Target, a DUF6894 domain-containing protein from Methylobacterium soli (possibly one domain of it): MPRYTFTVVFGTEAVEQPFVRSLGDADAAWQAARVMIRELMTATADARLISAAMIVTDAAGEIVFELPFAEVMT

Starting binder, a 122-residue nanobody: QVQLQESGGGLVQAGGSLRLSCAASGSTSSISYTGWYRQAPGKEREFVATIHSGIPPKYADSVKGRFTISRDNAKNTVYLQMNSLKPEDTAVYYCAVGLRGSRSPGDGDKYWGQGTQVTVSS

The site spanned strands, loops and helices of the target. In the starting complex, the binder's Tyr33, Thr50, His52 and Ile55 gathered around the target's loop residue Ile63, while Ser32, His52 and Arg100 made polar contacts with the strand residue Glu66. The nanobody's framework met target residues Ala60 to Glu62, and its CDR3 loop reached the helical residues Ala26, Trp30 and Glu71. Numbering is sequential along each chain and follows no antibody scheme.

All structures were computed, and each change in binding reflects a model's assessment of the predicted interface rather than a measurement. Each design was made from, and compared with, the incumbent, the best design up to that point.

## Design 1: Position 98

Gly98→Val, in CDR3, reduced predicted binding. The glycine had no stable contact with the target, and the mutant could not be docked with confidence, so contacts offered no explanation. A branched side chain here may have disturbed the loop's shape.

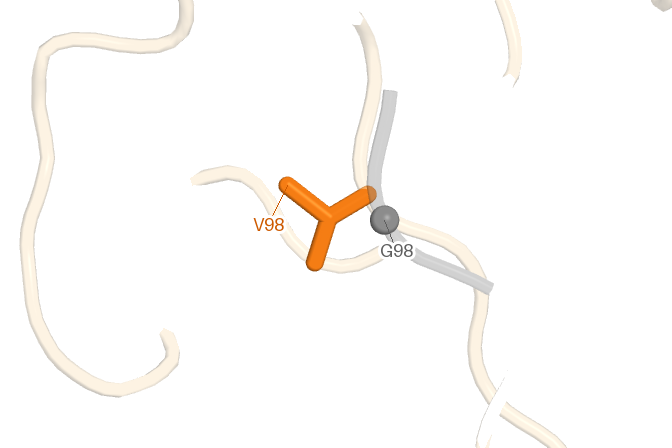
Gly98→Val, with no target residue near enough to draw; close-ups show old side chains in gray, new ones in orange and target residues in blue. Here and below, any dashes link polar atoms that lie close in one sampled model; the text counts only contacts that most of the models share.

## Design 2: Position 32

The predicted effect of Ser32→Ile, in CDR1, was negative. Serine had rested against the target's Glu66 and hydrogen-bonded to it. The mutant's placement was uncertain, but isoleucine is bulkier and has no side-chain donor to offer a carboxylate.

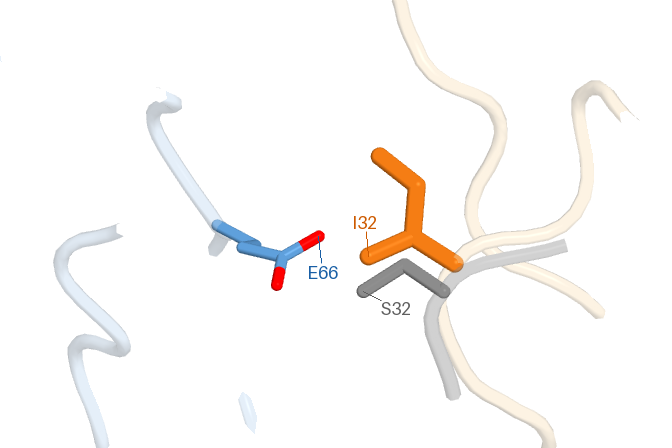
Ser32→Ile beside the target's Glu66.

## Design 3: Position 110

Lys110→Ile, in CDR3, underperformed in silico. The lysine had only grazed the target's Glu62, and no reliable complex emerged without it. Its positive charge may have complemented this acidic surface even from a distance.

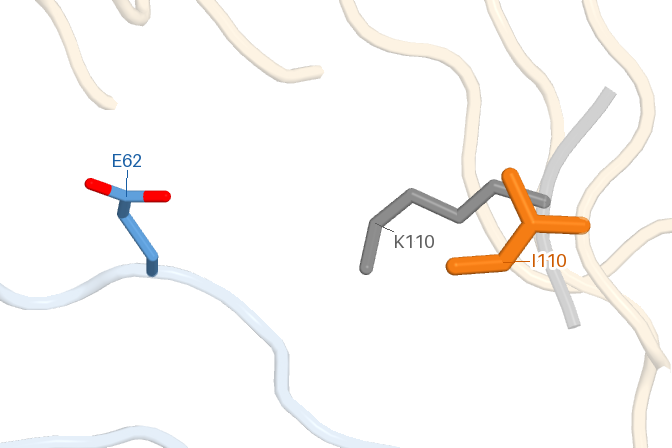
Lys110→Ile near the target's Glu62.

## Design 4: Position 50

Thr50→Ser, in CDR2, left predicted binding essentially unchanged. Serine lay against the target's Ile63 as threonine had, although the binder's Phe47 lost contact with the target's Ala60. Threonine's methyl group appeared dispensable, and the starting design remained the incumbent.

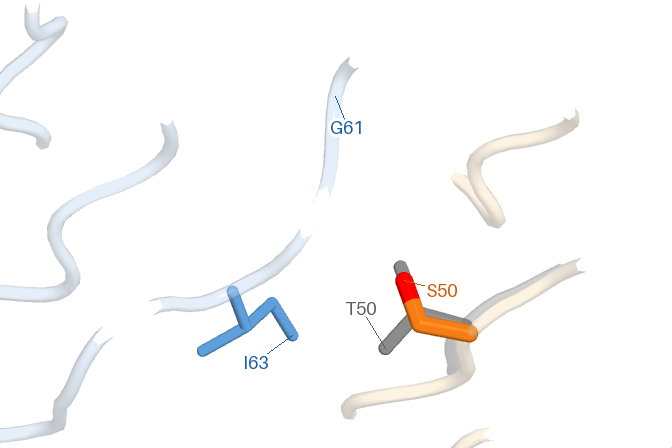
Thr50→Ser with the target's Gly61 and Ile63.

## Design 5: Positions 55 and 58

With Ile55→Arg and Lys58→Arg together in CDR2, the modelled interface deteriorated. The binder's Ile55 had nestled against the target's Thr7, Ile55 and Ile63, and Lys58 against the target's Gly61. No dependable arrangement was found for the mutant. A charged arginine would plausibly suit that largely hydrophobic patch poorly, but neither mutation was tested alone.

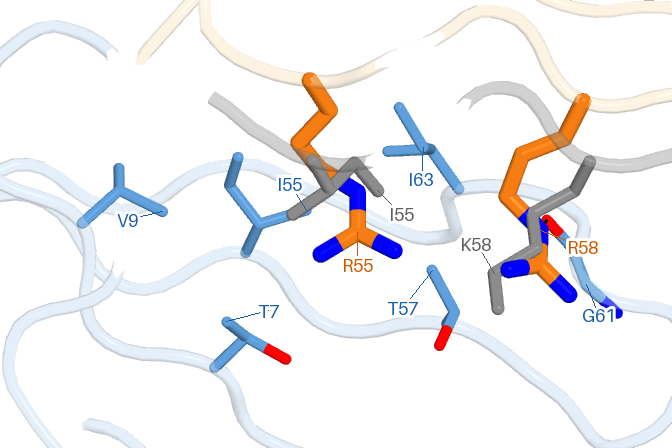
Ile55→Arg and Lys58→Arg, with target residues including Thr7, Ile55, Gly61 and Ile63.

## Design 6: Position 32

Ser32→Asn was predicted to be very harmful. Serine's hydrogen bond to the target's Glu66 gave way to a complex too uncertain to interpret. Since polar asparagine and nonpolar isoleucine both fared badly, the position probably needed serine's small size or the precise reach of its hydroxyl.

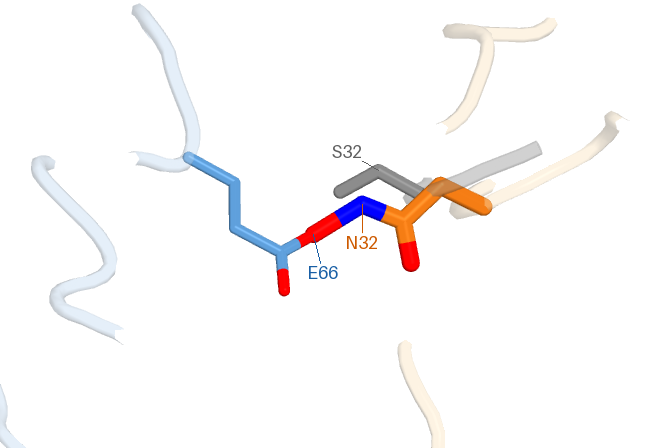
Ser32→Asn beside the target's Glu66.

## Design 7: Positions 33 and 50

Tyr33→Val in CDR1, combined with Thr50→Tyr, sharply reduced predicted binding. Both original residues had leaned on the target's Ile63, and the model could not settle on a position for the mutant. Removing a ring at 33 may have left a gap, or adding one at 50 may have caused crowding; the two effects could not be separated.

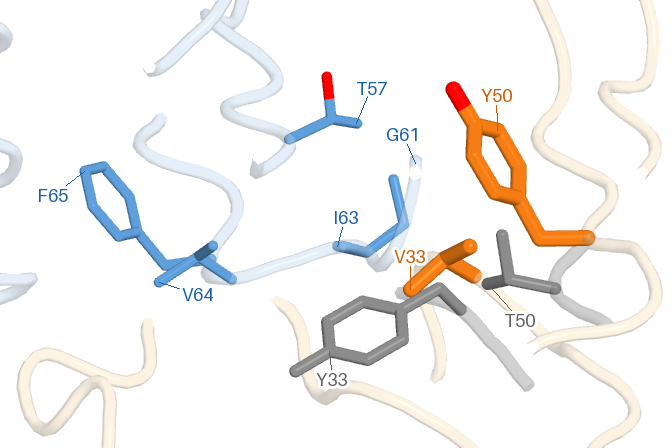
Tyr33→Val and Thr50→Tyr around the target's Gly61, Ile63, Val64 and Phe65.

## Design 8: Position 58

Lys58→Gln outperformed the starting design in silico and became the incumbent. Glutamine sat against the target's Gly61 just as lysine had, so the contacts did not explain the gain. A shorter, neutral side chain may have been easier to accommodate against this loop, where glycine offered no charged partner.

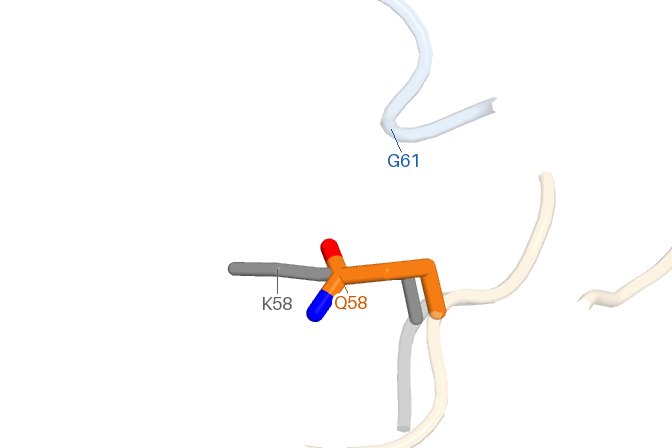
Lys58→Gln against the target's Gly61.

## Design 9: Position 33

Tyr33→Asp had a negative predicted effect. Tyrosine had covered the target's Ile63, whereas the mutant yielded no trustworthy complex. Aspartate probably supplied too little nonpolar surface, and it brought negative charge to a region already bearing the target's Glu62 and Glu66.

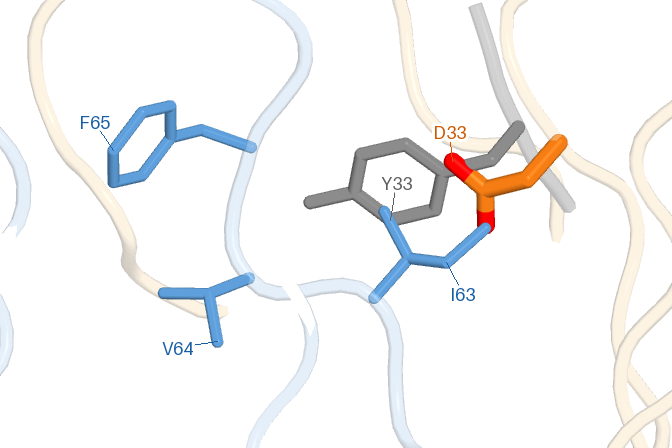
Tyr33→Asp with the target's Ile63, Val64 and Phe65.

## Design 10: Positions 102 and 104

Ser102→Gly and Ser104→Pro, both in CDR3, improved predicted binding, and the pair was carried forward. In the incumbent, Ser102 had only brushed the target's Trp30 and Glu71; glycine was similarly peripheral, near Trp30, Phe65 and Glu66. Ser104 had lain against Trp30, but proline fitted among the target's Ala26, Trp30, Val64 and Phe65, largely displacing the binder's Pro105.

The binder's Arg103 also gained a salt bridge to the target's Asp27 and came to rest on Trp30. Proline's nonpolar ring likely suited the hydrophobic patch, and glycine may have let the loop turn into place, but neither could be credited alone.

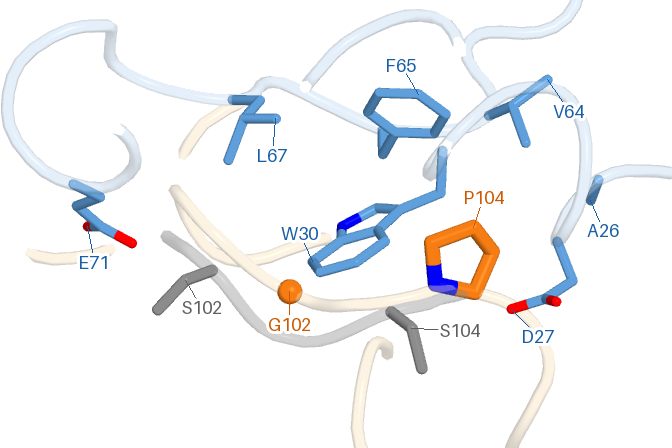
Ser102→Gly and Ser104→Pro, with target residues including Ala26, Asp27, Trp30, Val64 and Phe65.

## Design 11: Positions 33 and 103

The modelled interface deteriorated badly with Tyr33→Gly and the CDR3 mutation Arg103→Leu. In the incumbent, Tyr33 had covered the target's Ile63 and hydrogen-bonded to the backbone of Val64; glycine scarcely reached Ile63. Leucine lost arginine's salt bridge to the target's Asp27 and merely skimmed Trp30.

The binder's Thr50 also left Ile63, and Pro105 returned to the target's Ala26 and Trp30 as Pro104 slipped off Ala26. A new hydrogen bond from the binder's Gly102 backbone to the target's Glu71 evidently did not compensate for weakening both regions.

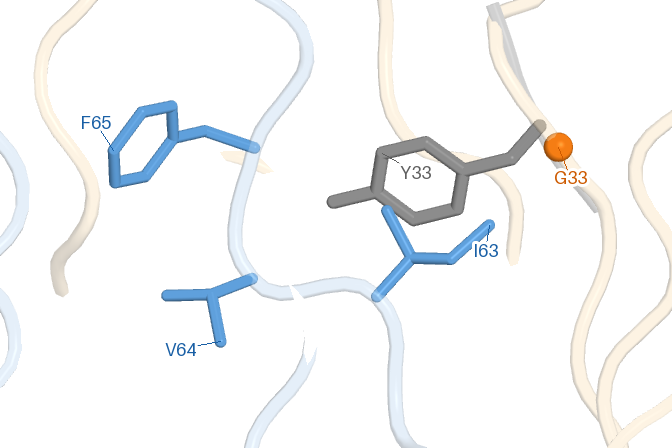
Tyr33→Gly with the target's Ile63, Val64 and Phe65.

## Design 12: Positions 98 and 103

Gly98→Val with Arg103→Leu underperformed by a wide margin in silico. Position 98 had no lasting target contact before or after, and leucine kept neither of arginine's contacts with the target's Asp27 and Trp30. The target's Glu66 lost its packing with Ser32 and Arg100 and its backbone hydrogen bond with the binder's Gly101.

Pro105 again moved onto Ala26 and Trp30, as in the other Leu103 design, suggesting that arginine helped hold the loop in place. Val98 had already been unfavorable alone, however, so the loss could not be assigned to leucine only.

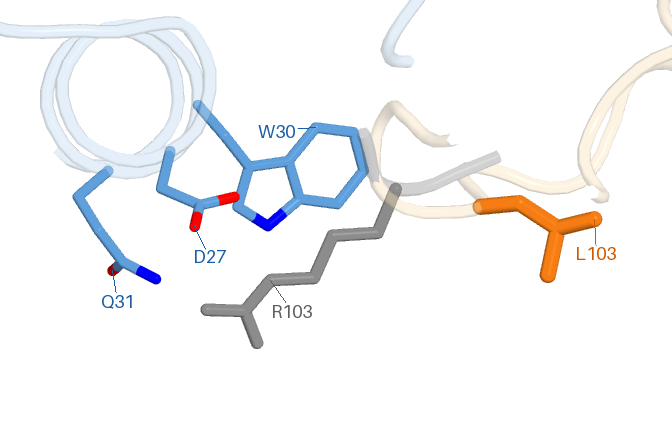
Arg103→Leu with the target's Asp27, Trp30 and Gln31.

## Design 13: Positions 33 and 54

Tyr33→Phe, together with Gly54→Ala in CDR2, was predicted to be helpful and gave a new incumbent. Phenylalanine retained the contact with the target's Ile63 while giving up the hydrogen bond to Val64. Gly54 had hovered near the target's Val9 and the loop from Gly11 to Ala14, whereas alanine packed against Val9 and Thr12.

The added methyl may have filled a small gap, though its share of the gain was not isolated. Set beside the valine, aspartate and glycine variants, this result suggested that the ring at position 33 mattered more than the hydroxyl.

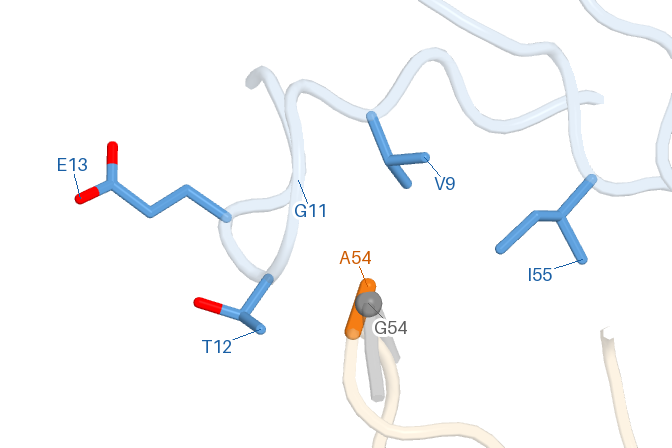
Gly54→Ala with target residues including Val9, Gly11 and Thr12.

## Design 14: Positions 102 and 108

Gly102→Pro and Gly108→Ala, both in CDR3, had a strongly negative predicted effect. Proline met the target's Glu71, replacing glycine's light contacts with Trp30, Phe65 and Glu66; position 108 stayed clear of the target. The binder's Arg100 gained a salt bridge to Glu66 and contact with the target's Pro68, but Arg103 lost Asp27 and Trp30, and Pro104 ceded Ala26 to Pro105. Replacing either glycine could have restricted the backbone enough to unseat the loop.

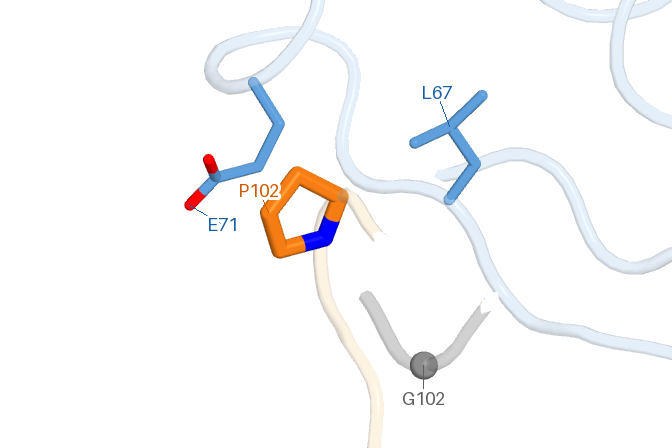
Gly102→Pro with the target's Leu67 and Glu71, the old binder superimposed on the new pose.

## Design 15: Position 53

Ser53→Asp, in CDR2, was predicted to be harmless but brought no clear gain, so the incumbent stood. Both residues made only glancing contact with the target's Thr12. The position probably lay far enough toward the rim to tolerate a charge.

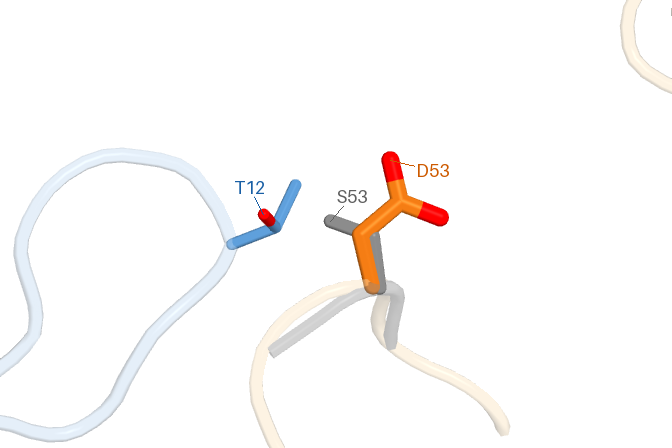
Ser53→Asp near the target's Thr12.

## Design 16: Position 50

Predicted binding was about the same with Thr50→Ala, which was not retained. Alanine still touched the target's Ile63, although the binder's His52 no longer did. With threonine, serine and alanine all tolerated, small size seemed more relevant here than a hydroxyl.

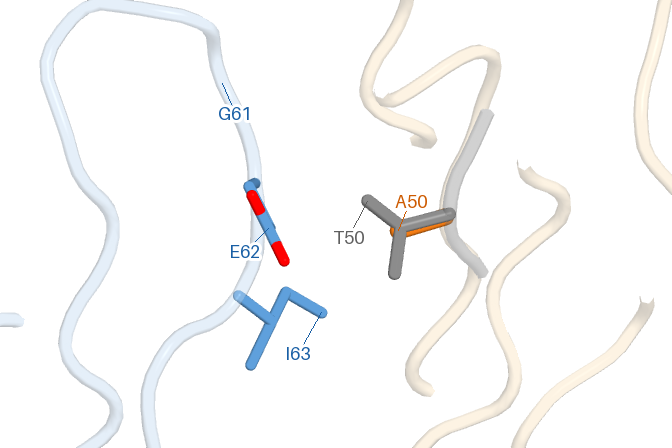
Thr50→Ala with the target's Gly61, Glu62 and Ile63.

## What the target favored

The best design overall was design 13: QVQLQESGGGLVQAGGSLRLSCAASGSTSSISFTGWYRQAPGKEREFVATIHSAIPPQYADSVKGRFTISRDNAKNTVYLQMNSLKPEDTAVYYCAVGLRGGRPPGDGDKYWGQGTQVTVSS

It carried Tyr33→Phe, Gly54→Ala, Lys58→Gln, Ser102→Gly and Ser104→Pro. Its predicted binding was greatly improved over the start, although confidence in the modelled interface was only moderate.

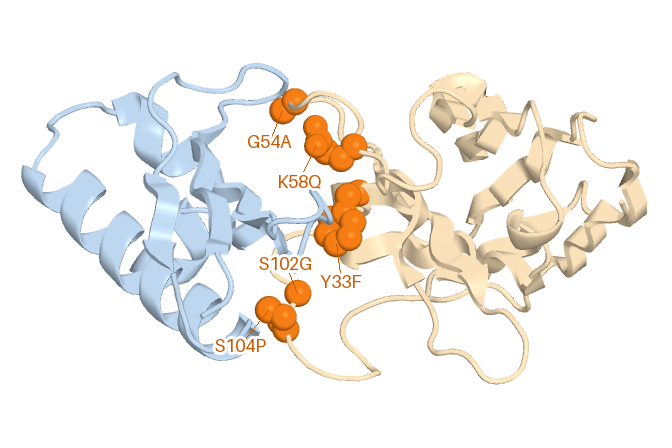
The final complex, with the target in pale blue, the binder in pale orange and side chains that differ from the start as orange spheres.

The predictions favored surrounding the target's Ile63 with an aromatic ring at binder position 33, a small residue at 50 and hydrophobic Ile55, with Ala54 against the target's Val9 and Thr12 and neutral Gln58 against Gly61. The target's Glu66 was served by the binder's Ser32, His52, Arg100 and Gly101 backbone, and Glu62 by framework residues Tyr37 and Phe47; of these, only Ser32 was varied. In CDR3, the favored arrangement placed Pro104 among the target's Ala26, Trp30, Val64 and Phe65, with positively charged Arg103 reaching Asp27 and Trp30.

The predictions argued against larger side chains at 32, aspartate at 33, valine at 98 and isoleucine in place of Lys110. On the weaker evidence of paired mutations, they also discouraged shrinking residue 33, adding bulk at 50, placing charge at 55, removing Arg103 and stiffening CDR3 at glycines 102 and 108.